# Shaping a minibinder against a BetI-type repressor protein

The surface this binder covers is mostly helical, with a few adjoining loops, and it mixes charged side chains with leucines and aromatic rings. It belongs to a BetI-type transcriptional repressor C-terminal domain-containing protein from Phycicoccus sp. Soil803. The 91-residue binder meets it chiefly through its second and third helices.

Target: MLAGITRCIALHGLAASTLERMAEYSGFSRSHIRHYLGNRDAVIDSVWSYLLTPYEERFADLLSLGSPDEQVANLLDFLFGPEMETAPEDAAIQALINESLNDPALSAKVSDTYDRLIKAFADGLRRTGRFSSASQADRAAFSVISMALGASTLSLLPAQGVRRTAARANAAELVLLPAASGSRSAKRR

Starting binder: MEKELKAVIKDLKKDLKAKKKILKKAIKKNADPKLIKLIKKYIKRTEKTIKDAEDALKAGNTSLSVVFDFEYKSYEANGTLQMLAMLAAKQ

The predicted pose of the binder on its target:
Amino acid sequence: MLAGITRCIALHGLAASTLERMAEYSGFSRSHIRHYLGNRDAVIDSVWSYLLTPYEERFADLLSLGSPDEQVANLLDFLFGPEMETAPEDAAIQALINESLNDPALSAKVSDTYDRLIKAFADGLRRTGRFSSASQADRAAFSVISMALGASTLSLLPAQGVRRTAARANAAELVLLPAASGSRSAKRR
Amino acid sequence: MEKELKAVIKDLKKDLKAKKKILKKAIKKNADPKLIKLIKKYIKRTEKTIKDAEDALKAGNTSLSVVFDFEYKSYEANGTLQMLAMLAAKQ
């Protein structure tokens, strides 16, 4: 049921995904969808949870492997890697994030999900010993997740996907390298 | 929808074979035990998905909603394969 509804949203966007279209893609009647999932708002909430639970599981898995620095490096490779552009469900996730700006109930659910992802990453950053406060780690985690979301969105456009490597490199400077206060070596011409 | 479900099962079996190959290499290299455990977790999940899809096929349960569910699980399985390949390459 949820997989068909997700495909409907991915193909048509959320605004055009009426319960009638969701029924067509799921192979269930509108009555069956309402019975199992509830009204349209409840269906959309279920789709969001269905799509984001695997990402939260992968965050937890990646943050459990190796040293703290390796945990962070592996998470950066995931966030900026090709996996983030190969799932057909990415279009549905993007549609739901965009629509959440006009839907307070969905906005709260999307916000709660990102709060959990940011907290998990910030906790990982603190384990590296590079951040003296929870606030510094939280800001860095938000910055990196924001860069990853932007890189994923832009990689859907022609010729922009190659820039993901540069975004990962800048994210690594924020969270894996100490800030440099002096000049680096410079070539004279 | 029987043809579509058969195609999904074929893709899942290809994914499983690739994951088992990653596991064999990780064991030979004495990779991090936590990584080996993680690869085994996703192998077991893919094996269960294949069994459930094969059971559905044998029962004639090949409705649109069933096939779409297994198609999504196949996409999810491929995502985990790419993540495991990335992690294993660092060993």

All structures and binding outcomes here are computed, not measured. Each variant is made from the best design so far, the incumbent, and compared with it. Replacements are always in the binder, and target residues are identified as such.

## Helix 2 and its acidic partners

What do L35→A and K41→Q do to the starting design? Computed binding drops sharply. In the incumbent, L35 rests against target L65, and K41 forms salt bridges with target E57 and D61. The variant cannot be placed reliably, but alanine offers less nonpolar surface and glutamine has no charge, so either could be responsible.

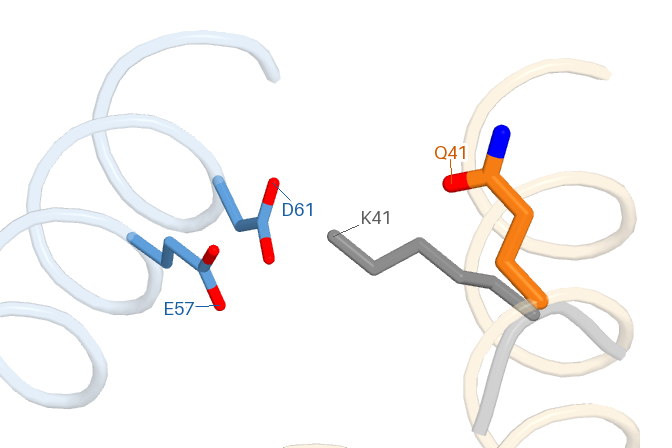
K41→Q beside target E57 and D61, with the old side chain gray, the new one orange and target residues blue. Only one of the repeated predictions is pictured each time, with dashes for its possible hydrogen bonds; the text follows the consensus of the predictions, so the two can differ.

How does Y42→E fare together with F68→Y? The variant scores far below the incumbent, and its binding position is uncertain. Y42 hydrogen-bonds to target D61, which a glutamate would probably repel. On helix 3, F68 lies against target G4, R7 and Y25, and the effect of its added hydroxyl cannot be separated out.

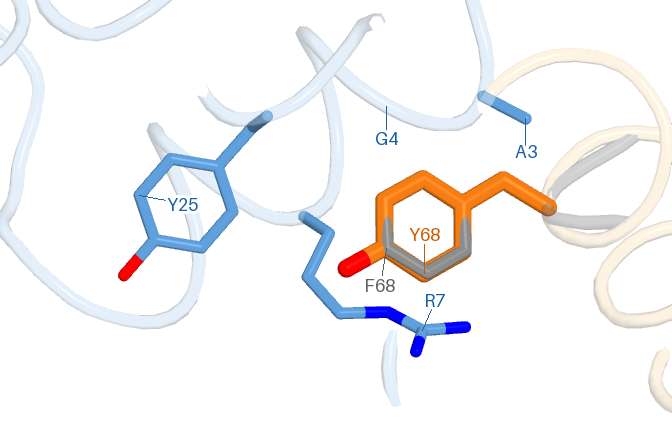
F68→Y near target A3, G4, R7 and Y25, with the variant overlaid on the earlier pose.

## Along helix 3

What follows from L38→F, F68→L and Q82→R? The modelled interface deteriorates. F38 keeps the leucine's contact with target D61 and adds target L65, while K34 gains a hydrogen bond to the target's S64 backbone. However, L68 only grazes the patch that phenylalanine covered, a loss that may outweigh those gains. Position 82 stays peripheral.

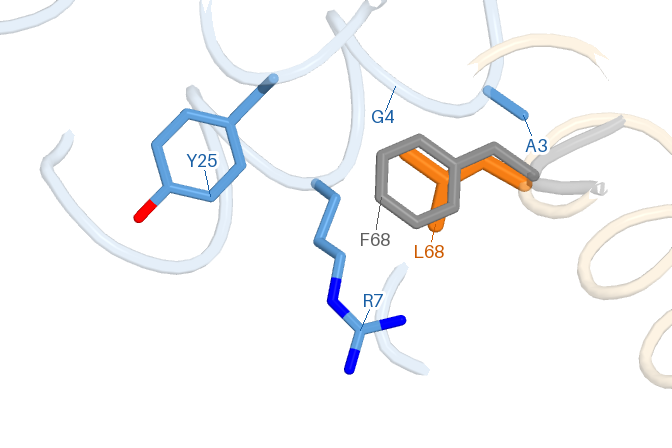
F68→L beside target A3, G4, R7 and Y25.

What happens with three serines, F68→S, M83→S and M86→S? Computed binding is essentially unchanged, so the incumbent stays. S68 and S83 trade packing for hydrogen bonds to target R7 and R58, respectively, and S86 hardly reaches target D77. S65 and Y75 gain bonds to the target backbone, while E71 loses its salt bridge to target R7 and E76 its bond to target R58. The gains and losses appear to cancel.

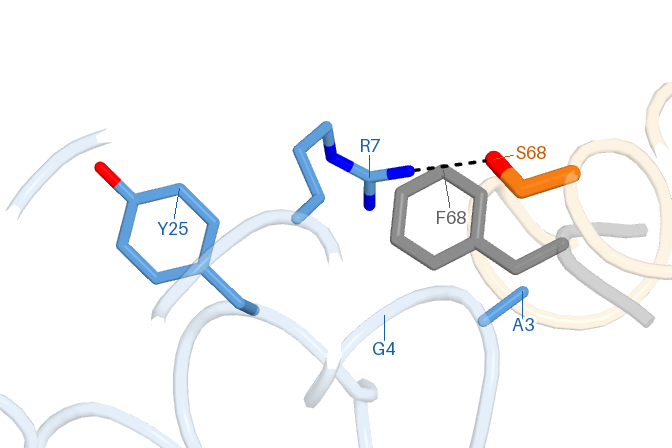
F68→S beside target A3, G4, R7 and Y25.

Where do K34→Q, E71→L and L87→R leave the design? They are expected to hurt. Q34 adds a hydrogen bond to target S64, and R87 keeps the contacts with target L62 and N74 while bonding to the latter's backbone. But L71 cannot pair with target R7, and S65 leaves target F28. The missing salt bridge is a plausible cost, although the serine variant tolerated its loss.

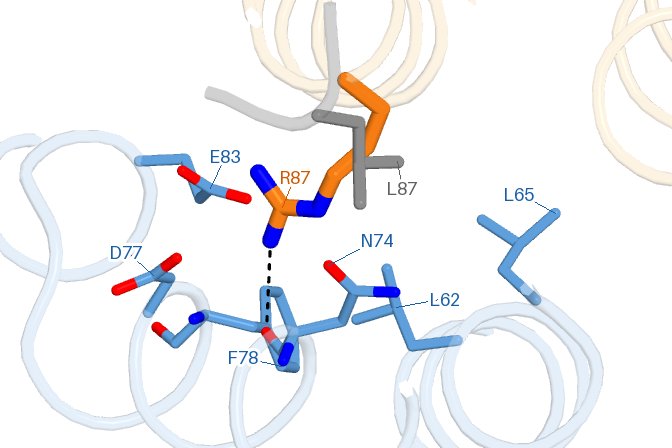
L87→R among target L62, L65, N74, D77, F78 and E83.

How does the pair M83→L and M86→W compare? It scores far lower, with no dependable placement on the target. The incumbent's M83 lies against target R58 and L62, and M86 against target D77. A branched leucine and a bulky tryptophan may fit poorly where flexible methionines sit.

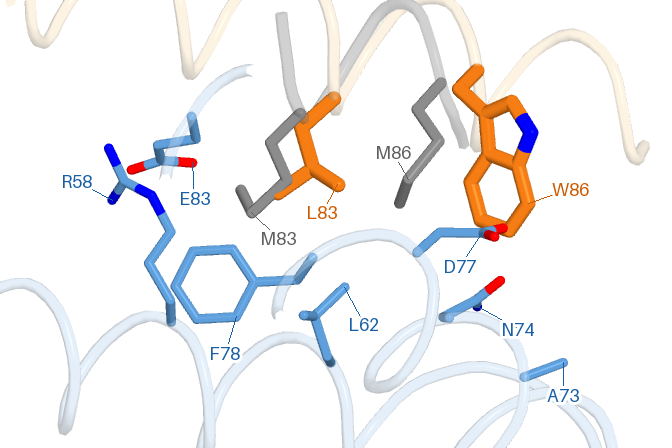
M86→W and M83→L near target R58, L62, A73, N74, D77, F78 and E83.

What comes of Y42→N, L64→Y and F68→W? Computed binding falls steeply, and the arrangement of the complex becomes unclear. Asparagine may be too short to reach target D61 as Y42 does. L64 only skims target E24 through G27, and larger rings there and at nearby position 68 could crowd that surface.

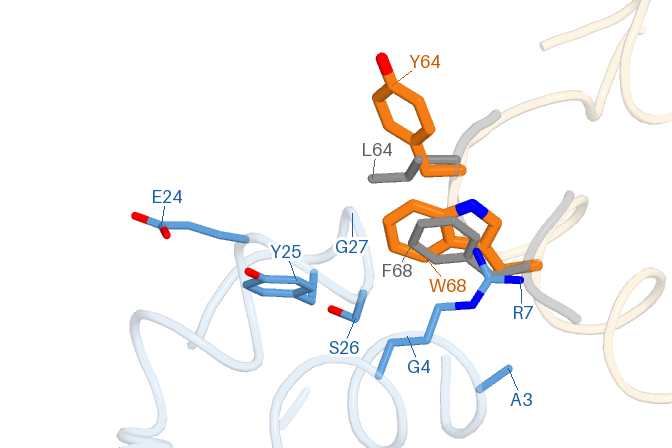
F68→W and L64→Y near target A3, G4, R7 and E24 through G27.

## Both helices and their margins

What if Y42→N is paired with Q82→Y? This variant also scores far below the incumbent and has no trustworthy pose. Q82 only brushes target P82, E83 and T86. Losing the bond from Y42 to target D61 is a common thread in several large drops, though always alongside other replacements.

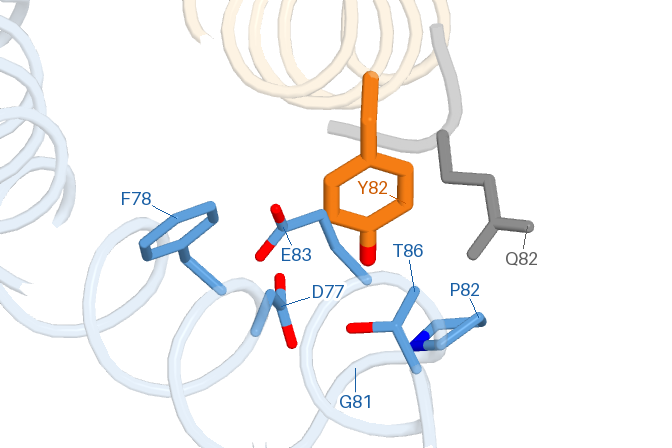
Q82→Y near target D77, F78, G81, P82, E83 and T86.

What is the effect of D32→E, R45→E and Y72→H? The modelled interface deteriorates severely, leaving the pose unresolved. D32, in a loop, is marginal to target G66. R45 forms a salt bridge with target E57, so reversing its charge probably brings repulsion. Histidine also offers a smaller ring than Y72 lays against target Y50 and E89.

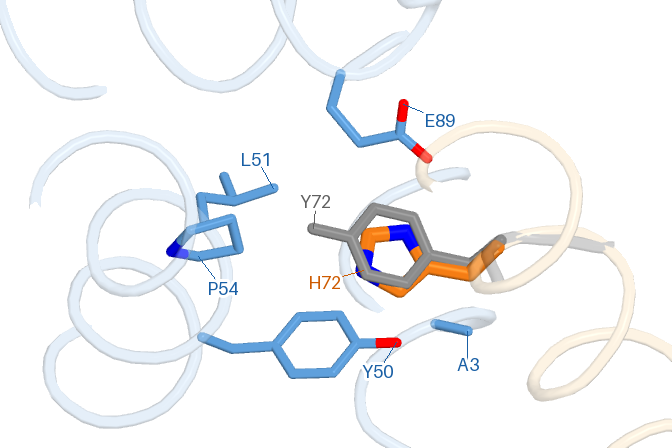
Y72→H near target A3, Y50, L51, P54 and E89, with the variant overlaid on the earlier pose.

How do L35→I, Q82→T and M83→E perform? They are expected to hurt greatly, and no convincing complex emerges. Isoleucine changes the shape presented to target L65, and threonine alters a peripheral position. Glutamate at 83 might pair with target R58, but it would also bring charge close to target L62 and D61.

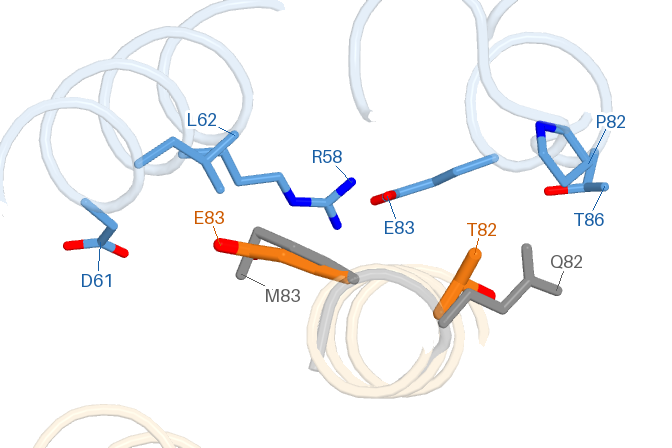
M83→E and Q82→T near target R58, D61, L62, P82, E83 and T86, with the variant overlaid on the earlier pose.

## The two ends of helix 3

What do F68→Q and Q82→R produce? Computed binding goes up, and this variant becomes the incumbent. Q68 replaces ring packing with a hydrogen bond to the target's Y25 backbone, and D69 gains one to the target's M1 backbone. R82 still only brushes the target. The contacts suggest that this patch suits a neutral polar side chain, but neither replacement is tested alone.

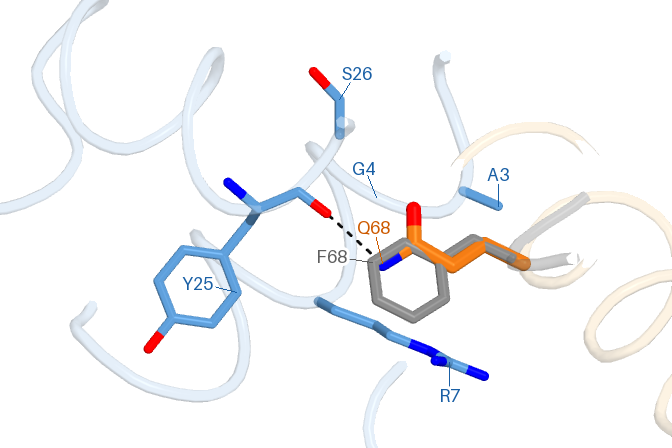
F68→Q beside target A3, G4, R7, Y25 and S26.

What changes with K34→H, E76→V and L87→W? The variant scores far below the new incumbent. H34 gains hydrogen bonds to target S64, and W87 meets target L62, L65 and N74 just as leucine does. V76, however, gives up the close contact with target P54 and the backbone hydrogen bond with target R58, and M86 loses target N74. These losses may contribute.

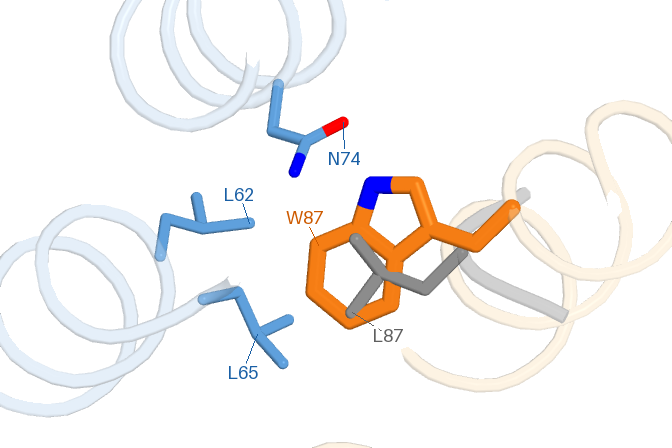
L87→W beside target L62, L65 and N74.

How do L38→F, Q68→R and Y75→T work out? Computed binding goes down heavily. F38 again adds contact with target L65, but T75 loses the tyrosine's contact with target A87. R68 gives up the backbone bond and puts a positive charge beside target R7, which loses its salt bridge to E71. Repulsion is a likely contributor.

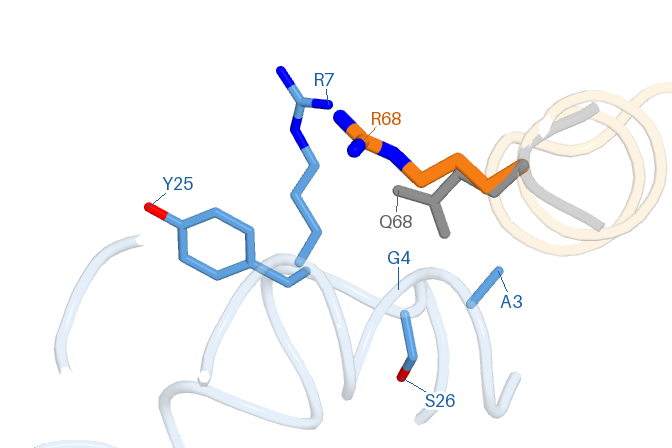
Q68→R beside target A3, G4, R7, Y25 and S26.

What about L64→E with M86→F? The modelled interface deteriorates greatly. E64 makes no lasting contact, and F86 keeps target D77 but loses target N74. Both the Q68 backbone bond and the E71 salt bridge disappear, suggesting that helix 3 sits differently.

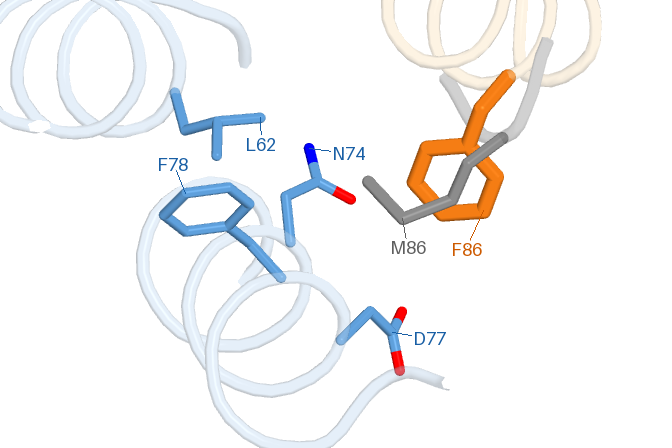
M86→F near target L62, N74, D77 and F78.

## The middle of the interface and its flanks

What results from K40→R, E76→N and N78→R? The modelled interface improves, and all three are carried forward. Positions 40 and 78 have no sustained target contact before or after. N76 keeps target P54 but loses the bond with target R58, and D69 loses target M1. Meanwhile, Y72 gains a hydrogen bond to the target's Y50 backbone, and Y75 gains one to target D90. Better seating of these tyrosines may explain the gain, as might a more positive binder facing an acidic surface.

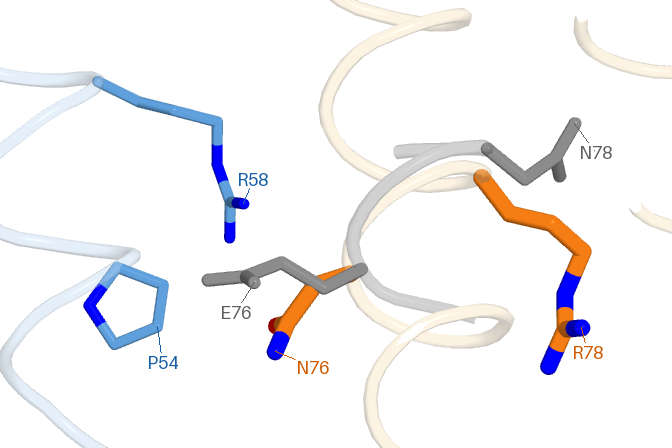
E76→N and N78→R, with target P54 and R58.

How does the design respond to Q68→M, D69→L and T80→S? Computed binding drops a long way. M68 abandons the target's Y25 backbone for target M1 and L37, L69 makes no stable contact, and position 80 remains marginal to target R58. S65 leaves target F28, and Y72 loses its new hydrogen bond. The two nonpolar replacements may shift the helix.

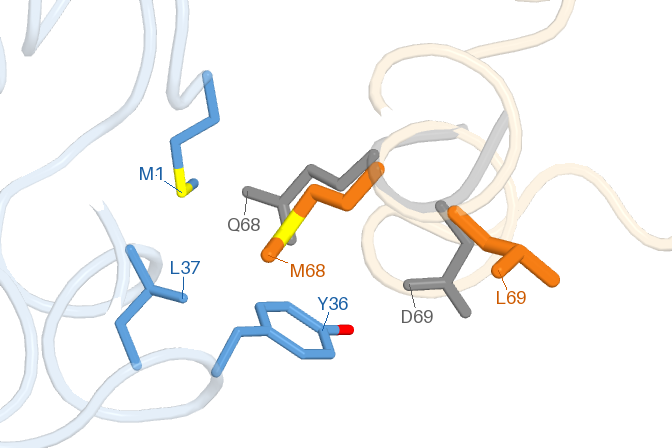
Q68→M and D69→L near target M1, Y36 and L37, with the old binder overlaid on the new pose.

What do R45→Y and E71→F bring? The variant scores far below the incumbent. Y45 still touches and hydrogen-bonds to target E57, but without a charge, and F71 no longer engages target R7. Removing two salt bridges at once probably accounts for the drop.

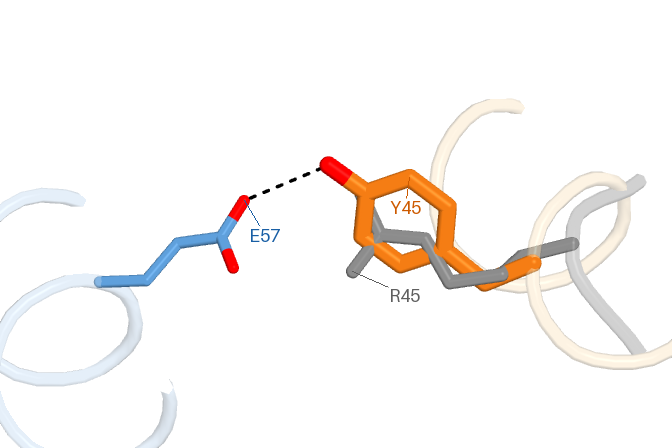
R45→Y beside target E57.

What happens with L64→A and N76→E? The pair is expected to hurt. A64 loses leucine's light contacts, while E76 regains the backbone hydrogen bond with target R58. The hydrogen bonds from Y72 and Y75 both vanish. This supports the idea that asparagine helps seat the tyrosines, although L64→A could also matter.

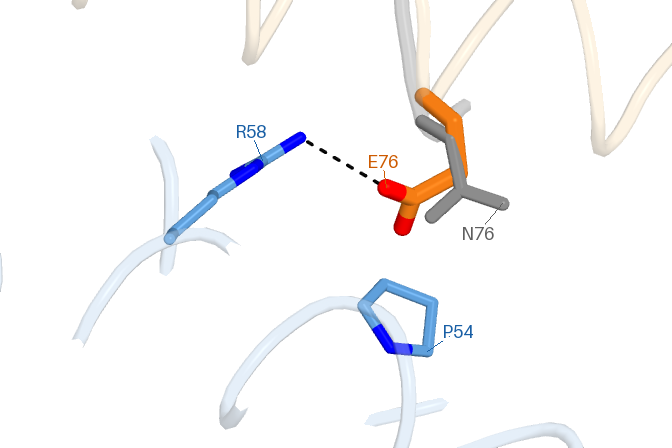
N76→E beside target P54 and R58.

## The whole interface

The best design carries K40→R, F68→Q, E76→N, N78→R and Q82→R. It scores far above the start, and its interface is predicted with confidence.

Final binder: MEKELKAVIKDLKKDLKAKKKILKKAIKKNADPKLIKLIRKYIKRTEKTIKDAEDALKAGNTSLSVVQDFEYKSYNARGTLRMLAMLAAKQ

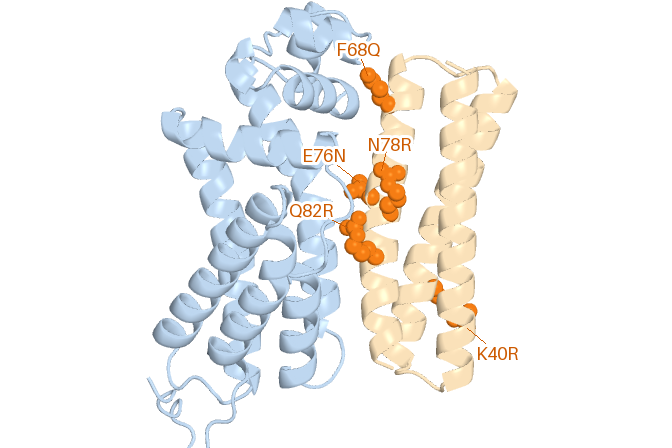
The final complex, with the target pale blue, the binder pale orange and side chains that differ from the start as orange spheres.

Since every variant combines replacements, preferences at single positions remain inferences. On helix 2, the predictions favor positive K41 and R45 facing the target's acidic E57 and D61 patch, Y42 bonding to target D61, and leucines at 35 and 38.

On helix 3, they favor a neutral amide at 68 for the target's Y25 backbone and an acid at 71 for target R7. Tyrosines at 72 and 75 supply packing and hydrogen bonds around target Y50, E89 and D90, with asparagine at 76 against target P54. M83, M86 and L87 cover the target's L62 and N74 region, although serines at 83 and 86 are tolerated in one combination. K90, never varied, pairs with target D77.

The predictions argue against acids at 42 or 45, a positive charge at 68, a nonpolar residue at 71, and bulky rings at 86 or 87. Extra contacts around target S64 and L65 do not appear to make up for disturbing these central interactions.